The starting design is a 63-residue minibinder with three helices, modelled against the strands of a PqqD family protein from Lysobacter. Its first helix lies across the strands, its second meets them from one side, and the loop that follows runs along a strand edge.

The starting binder: MDEDDIQFEKIYKLLVIVLEKLEKKDNKDKIEKLKNKLISLEISIKDDSPKKISDKFEKIIKD

The target, which may be one domain of the protein: MNADDSVRKADGVRWRPVPQAECLMVFSPHSGRIHWLALDTWLLFELCDGRNVDAVARGYAELAGDKLGGGDARARAERGLASLLGSRLIEAAPA

The predicted pose of the binder on its target:
């Protein structure tokens, strides 16, 4: 996954917040399964609106930086995006 | 509303009912267990019946 790749939510995915469990419940027709996103992965999922990976990482760092205790926000964002891509909850396209 | 949406909403409602019941009993330990186990919980929208899904939630809480 390259910094210039665009990322967006995959076609047909649905979701519902579960505030009591601090997660997002997501269904993907591509996997046929329910996926459970913890708060930081949920934030990354929200940011996948067609912007590139670099812009997602910057938005993630801005919105979650203090809550994460600083440090390696970009690496955490890239790992979260890789997880979302592997679960088929987002799609990536070259620039 | 298609069949997958109907099943998705049923599963969501089951989970909410479980969480509300635990909240009413002030059972913070079981809520925390469910939070930690949900991330790895595998549910197939088409293959898992509502009873199987309910049993999966109960198994997590019973631990």
């Amino acid at each position: 996954m390259n910094a210039d790749d665009s990322v967006r939510k995959a076609d047909g995915v649905r979701w519902r917040p579960v505030p009591q469990a601090e997660c997002l419940m997501v269904f993907s027709p591509h996997s046929g399964r329910i996926h459970w996103l913890a708060l930081d992965t949920w934030l990354l999922f929200e940011l996948c609106d067609g912007r590139n990976v670099d812009a997602v990482a910057r938005g993630y760092a801005e919105l979650a930086g203090d809550k994460l205790g600083g440090g390696d926000a970009r690496a955490r964002a890239e790992r979260g995006l890789a997880s979302l891509l592997g679960s088929r909850l987002i799609e990536a396209a070259p620039a | 509303m298609d069949e997958d949406d109907i099943q998705f909403e049923k599963i969501y409602k089951l989970l909410v009912i479980v969480l509300e019941k635990l909240e009413k009993k002030d059972n913070k330990d079981k809520i925390e267990k469910l939070k930690n186990k949900l991330i790895s919980l595998e549910i197939s929208i088409k293959d898992d019946s509502p009873k199987k899904i309910s049993d999966k939630f109960e198994k997590i809480i019973k631990d």

The binder's Phe8 sits amid the interface, near acidic residues that pair with the target's Arg14 and Arg16. The binder's Leu15, Leu38, Ile39 and Leu41 gather around the target's Trp36. All structures and binding effects here are computed, not measured. Each round mutates the binder and compares it with the reference, the best design so far.

Would Phe8→Ser loosen the binder's predicted grip? Yes, drastically. From the first helix, the ring lies against the target's Arg14, Trp15, Arg16, Met25, Val26, Phe27 and Ile34. With serine, no reliable bound arrangement emerges. A small polar side chain presumably cannot fill this broad hollow, so the starting design remains the reference.

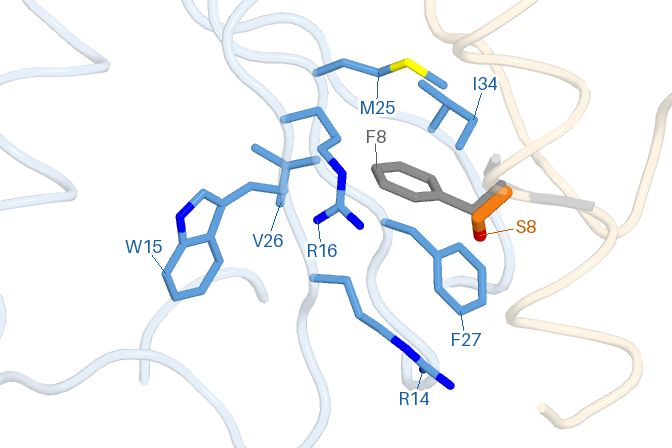
Phe8→Ser, overlaid on the earlier design's pose by the target's Arg14, Met25, Phe27 and Ile34, with the old side chain gray, the new one orange and target residues blue. These views use one predicted model apiece and draw its polar contacts as dashes; the text goes by what most predictions agree on, which may be fewer bonds.

Is it true that Ile45→Val binds more poorly? No, predicted binding is comparable. Valine no longer packs against the target's Gly32, but keeps the backbone hydrogen bond to it and still touches the target's Phe27 and Ile34. A shorter branched side chain seems sufficient in this loop, though the mutation is not kept.

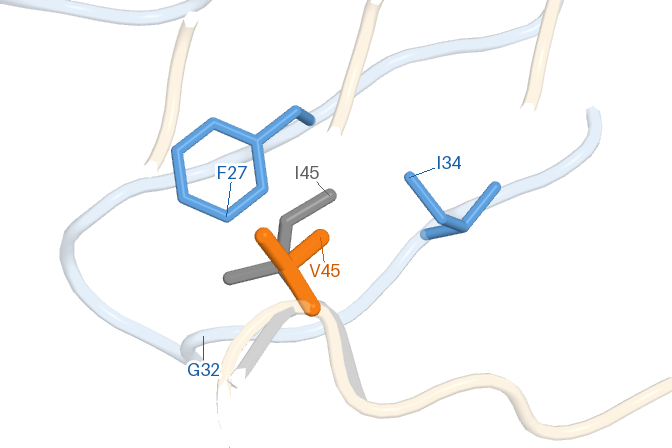
Ile45→Val beside the target's Phe27, Gly32 and Ile34.

Would one expect Ile53→Val to bind less well? No, better binding is expected, and this becomes the reference. Neither side chain makes lasting contact with the target from the third helix. The contacts do not explain the gain, which might arise from how the binder's helices fit together.

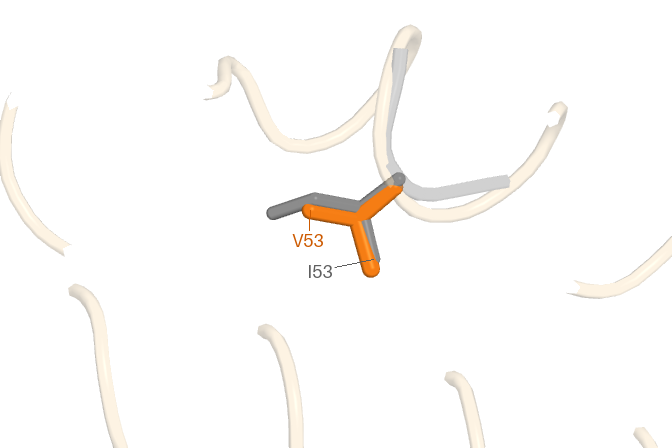
Ile53→Val, with no target residue near enough to draw.

Does Glu9→Asp make a stronger or weaker binder? Neither, by prediction. Both acids form a salt bridge from the first helix to the target's Arg16, suggesting that the shorter one has enough reach. The reference keeps Glu9.

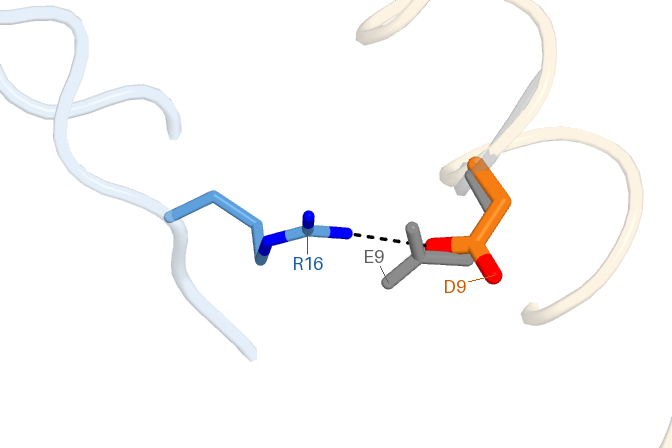
Glu9→Asp next to the target's Arg16.

Is binding better after Lys35→Tyr? No, it is predicted to be much worse. Lysine, in the second helix, rests on the target's Ala21 and Glu22 and forms a salt bridge with the latter. Tyrosine lies against the target's Cys23, Trp36 and Ala38 instead, while the first helix loses some packing. The new contacts apparently cannot replace the charge pair, and lysine stays.

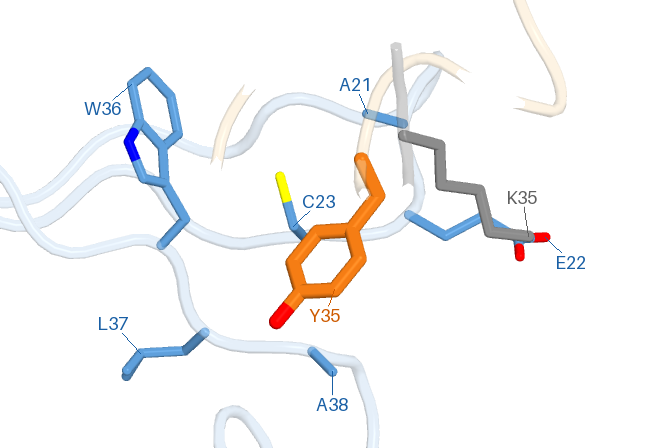
Lys35→Tyr among the target's Ala21, Glu22, Cys23, Trp36 and Ala38.

If Ile43→Trp were made, would the binder lose its hold? Yes, the modelled hold weakens sharply. Tryptophan preserves the loop's backbone hydrogen bond with the target's Ile34 but loses isoleucine's packing against that residue. Backbone bonds from the binder's Leu38 and Leu41 to the target's Trp36 also disappear. The large ring probably fits this strand edge poorly, and it is dropped.

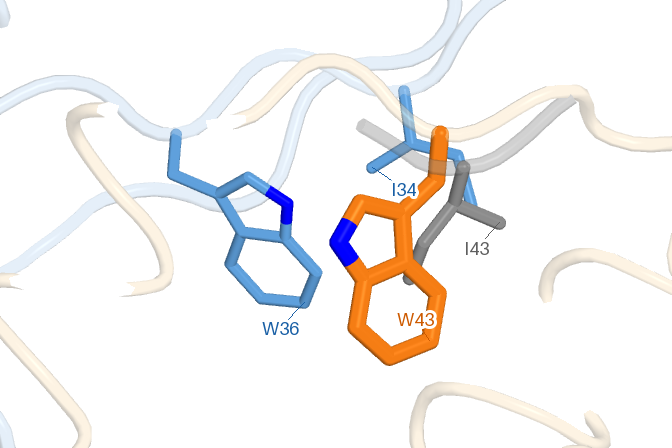
Ile43→Trp by the target's Ile34 and Trp36.

Suppose a colleague thinks Ser44→Leu weakens binding; do the predictions agree? No, they put it level with the reference. Serine only grazes the target's Gly32, whereas leucine leans on the target's Arg33. The added contact brings no evident benefit, so the loop keeps serine.

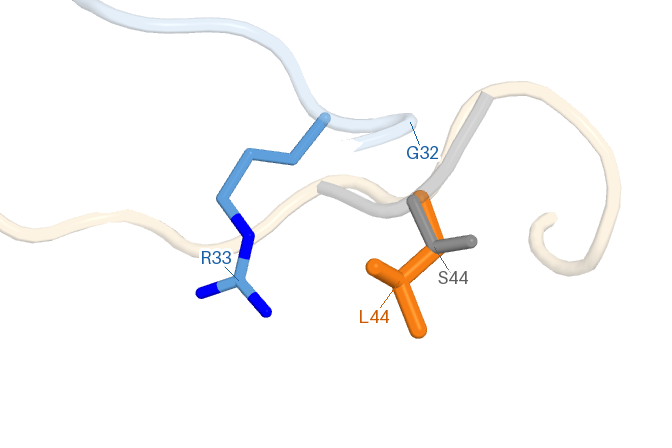
Ser44→Leu near the target's Gly32 and Arg33.

Should we anticipate weaker binding from Asp5→Glu with Ile39→Leu? No, similar binding is anticipated. Glutamate retains the salt bridge to the target's Arg14 and adds packing against it, while leucine covers the target's Trp36 and Ala38 as isoleucine does. Both preserve the original chemistry, and neither is carried forward.

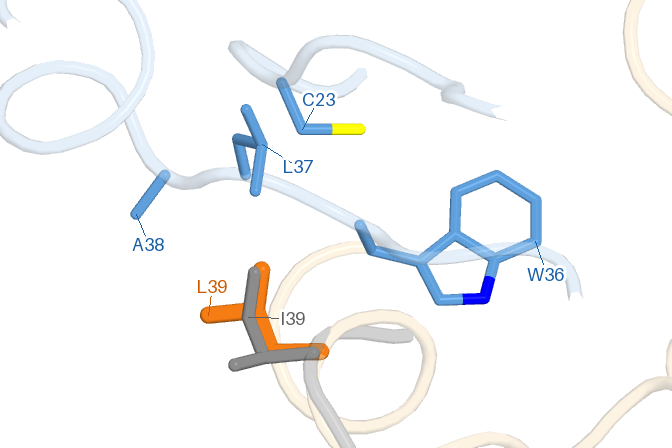
Ile39→Leu beside the target's Cys23, Trp36, Leu37 and Ala38.

Would you call the Glu20→Asn, Lys56→Ile variant stronger or weaker? Stronger, in the prediction, and it becomes the reference. In the first helix, asparagine makes a hydrogen bond to the target's Gln20, where glutamate has no persistent contact. Position 56, in the third helix, has no stable target contact before or after. The binder's Leu19, Ile39 and Glu42 gain packing on the target's Ala21, Leu37 and His35, respectively.

The amide pairing is a plausible contributor, but neither mutation is tested alone. The backbone bonds from the binder's Leu38 and Leu41 vanish here too, so their loss alone is unlikely to explain the Ile43→Trp result.

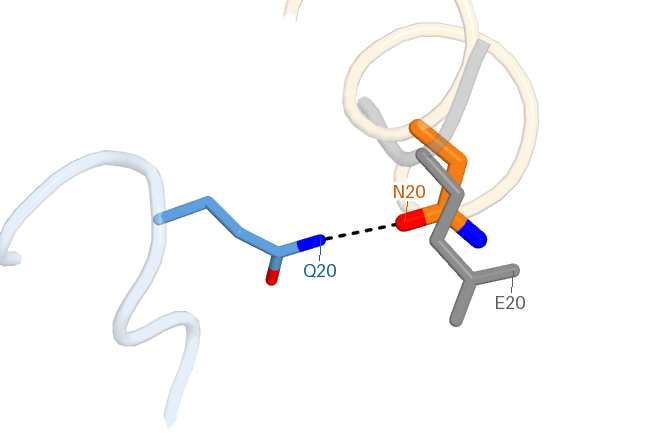
Glu20→Asn facing the target's Gln20.

Does Ser44→Asp improve binding, or not? It does not; predicted binding is essentially unchanged. Like serine, aspartate just brushes the target's Gly32 and Arg33, forming no salt bridge with the arginine. This position seems indifferent to the side chains tried, and the reference stands.

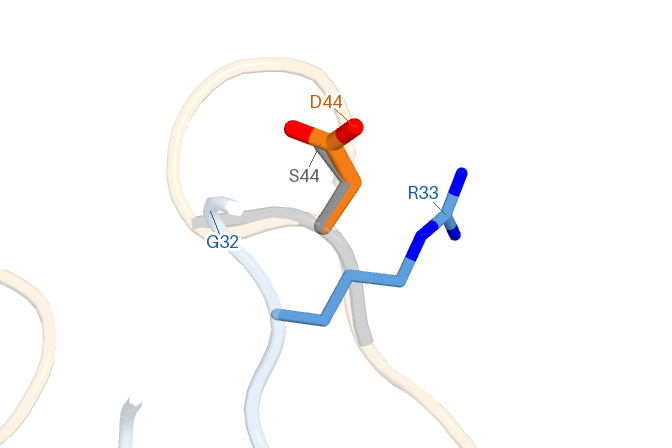
Ser44→Asp near the target's Gly32 and Arg33.

Would Asp4→Glu with Ile31→Val cost the binder any grip? No, its computed grip stays about the same. Either acid at position 4 rests against the target's Phe27, and position 31, in the second helix, hardly reaches the target. The binder's Ile39 loses some packing without apparent penalty. The pair is set aside.

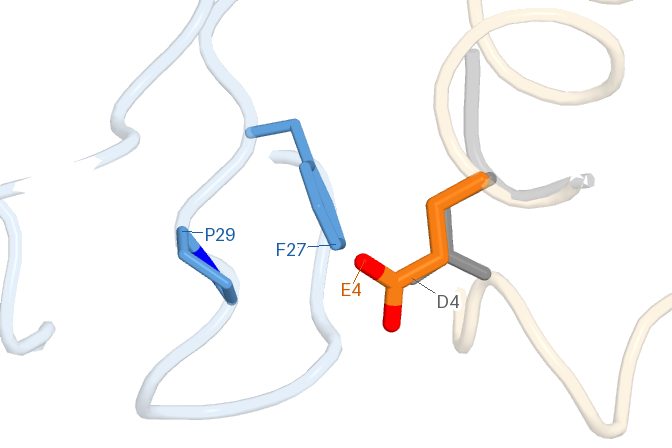
Asp4→Glu beside the target's Phe27 and Pro29.

Is it fair to suspect that Glu23→Arg with Lys35→Asp binds more poorly? Yes, far more poorly in the model. Arginine gives up most of glutamate's contact with the target's Gln20, and the binder's Asn20 loses its hydrogen bond there. Aspartate abolishes the salt bridge to the target's Glu22 and puts negative charge in its place. Tyrosine also lost that bridge, making position 35 the likelier cause, though the arginine may contribute. Neither is kept.

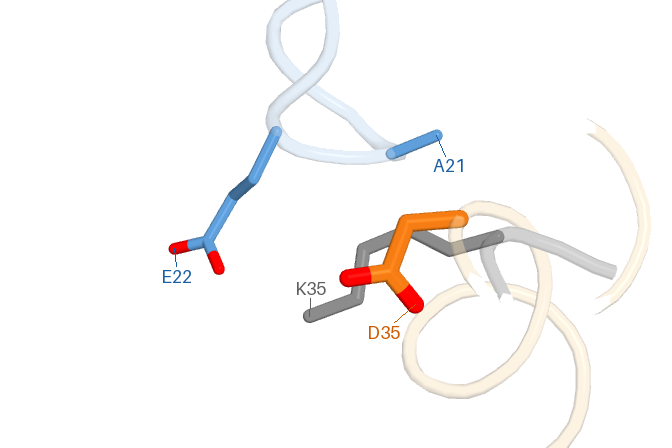
Lys35→Asp by the target's Ala21 and Glu22.

Would one expect Asp5→Glu with Ile31→Val to fall behind the reference? No, comparable binding is expected. Glutamate again pairs with the target's Arg14, while valine slips away from the target's Ala21, which isoleucine only skims. The charge pair survives and little else is lost. The reference is unchanged.

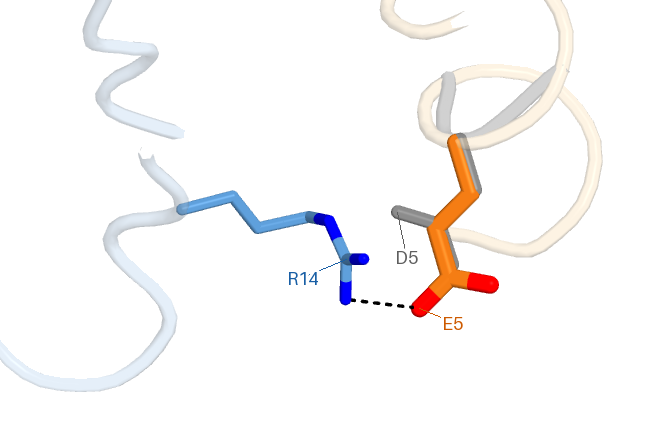
Asp5→Glu next to the target's Arg14.

Do Leu19→Val and Ile43→Lys together give a stronger or weaker binder? Much weaker, as modelled, so both are discarded. Valine, in the first helix, still touches the target's Gln20 but no longer its Ala21. Lysine loses isoleucine's packing on the target's Ile34 and Trp36, along with the backbone bond to Ile34. The effects cannot be separated, but this and the tryptophan result suggest that position 43 needs a compact hydrophobic side chain.

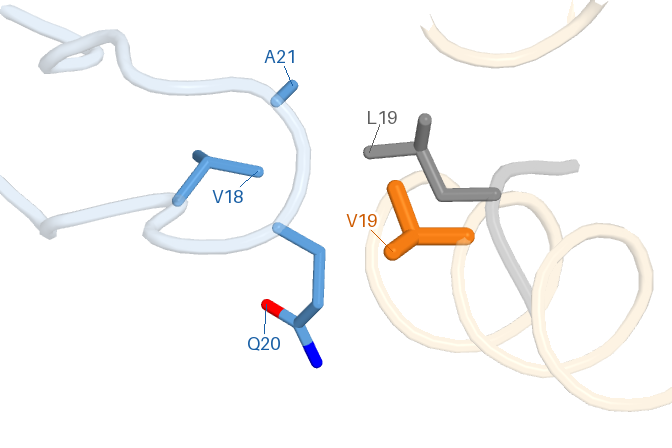
Leu19→Val near the target's Val18, Gln20 and Ala21.

Is binding better after Asp5→Gln with Glu23→His? No, it is predicted to be about equal. Glutamine replaces the salt bridge to the target's Arg14 with a hydrogen bond, and histidine maintains packing on the target's Gln20. Neither position seems to require negative charge, but the reference retains both acids.

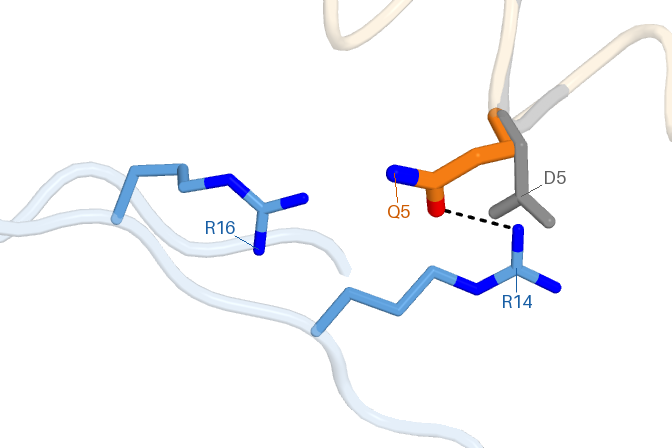
Asp5→Gln by the target's Arg14 and Arg16.

Would Asp26→Gly slacken the binder's hold? No, the predicted hold is much the same. This residue lies in the loop between the first two helices, and neither version engages the target consistently. There is no interface contact to lose, and aspartate stays.

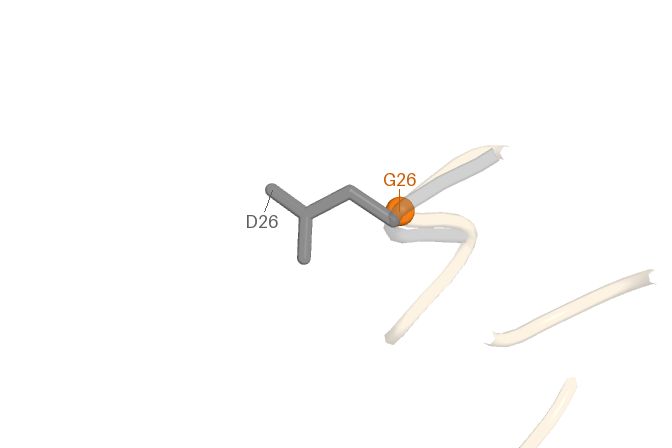
Asp26→Gly, with no target residue within drawing range.

If a colleague says Ile39→Met with Leu41→Phe binds more poorly, should we agree? Yes, predicted binding is weaker. Methionine still touches the target's Trp36 and Ala38 but exchanges its Leu37 for Cys23. Phenylalanine gains a backbone hydrogen bond to the target's Trp36 yet loses leucine's packing there. The binder's Phe8, Leu19 and Ile45 also shed contacts. The new side chains may fit less snugly around the tryptophan, though neither can be singled out, and both are dropped.

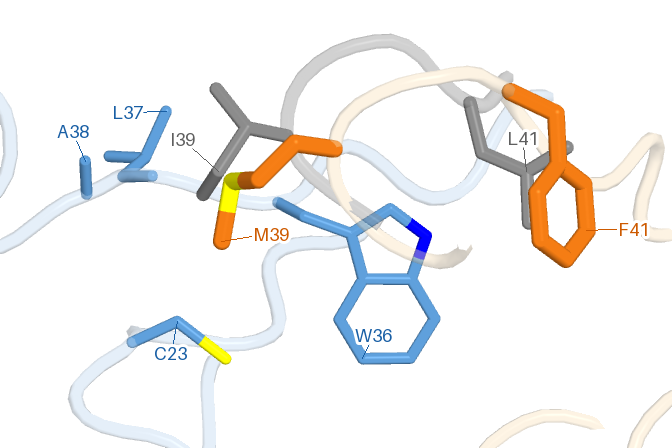
Ile39→Met and Leu41→Phe around the target's Cys23, Trp36, Leu37 and Ala38.

Should Ile31→Val on its own be expected to bind less well? No, the expectation is similar binding. Valine remains just within reach of the target's Gln20. The binder's Ile39 loses packing while its Glu9 gains a salt bridge to the target's Arg14, with no net benefit. Position 31 looks peripheral, and isoleucine remains.

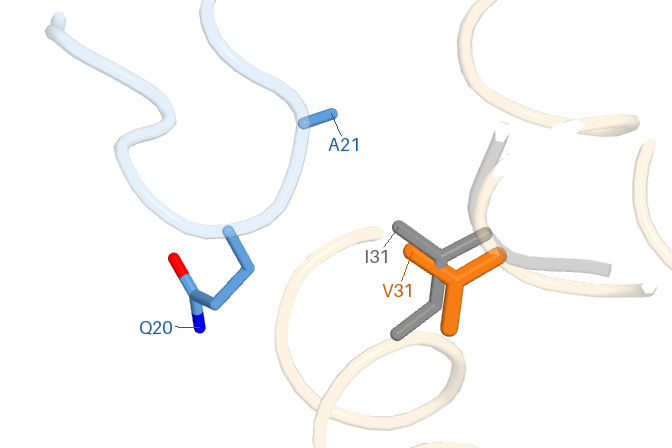
Ile31→Val near the target's Gln20 and Ala21.

And is Asp5→Glu alone stronger or weaker? Neither; its predicted binding matches the reference. The longer acid keeps the salt bridge and adds packing on the target's Arg14, which seems to accept several polar partners here. The mutation is not adopted.

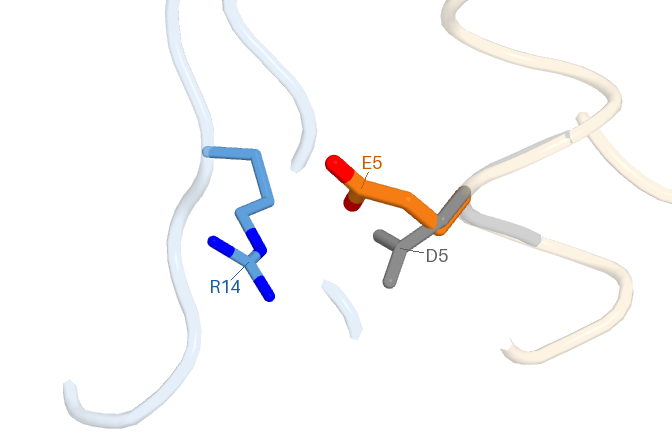
Asp5→Glu alone, beside the target's Arg14.

The best design overall carries Glu20→Asn, Ile53→Val and Lys56→Ile. It has a confidently modelled interface and is predicted to bind better than the start.

Its sequence: MDEDDIQFEKIYKLLVIVLNKLEKKDNKDKIEKLKNKLISLEISIKDDSPKKVSDIFEKIIKD

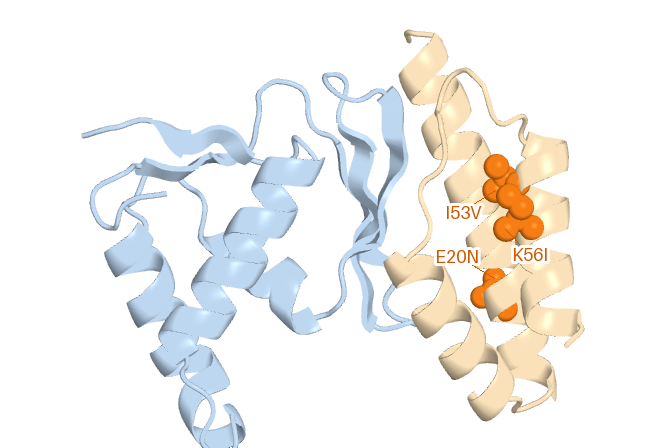
The whole final complex, with the target pale blue, the binder pale orange and side chains that differ from the start shown as orange spheres.

The predictions favor a binder that fills the hollow by the target's Met25, Phe27 and Ile34 with a large hydrophobic side chain like Phe8. They favor a compact hydrophobic residue at binder position 43 against the target's Ile34, and a positive charge at position 35 opposite the target's Glu22. Branched aliphatic residues at binder positions 39 and 41 appear to suit the target's Trp36. Asn20 facing the target's Gln20 is favored together with Ile56, as is Val53, although the two third-helix residues have no direct contact to explain their role.

Toward the target's Arg14 and Arg16, acids of either length serve at binder positions 5 and 9, and positions 26, 31 and 44 tolerate the changes tried. The predictions argue against shrinking Phe8 to serine, removing the charge of Lys35, making Ile43 bulky or charged, and combining Met39 with Phe41.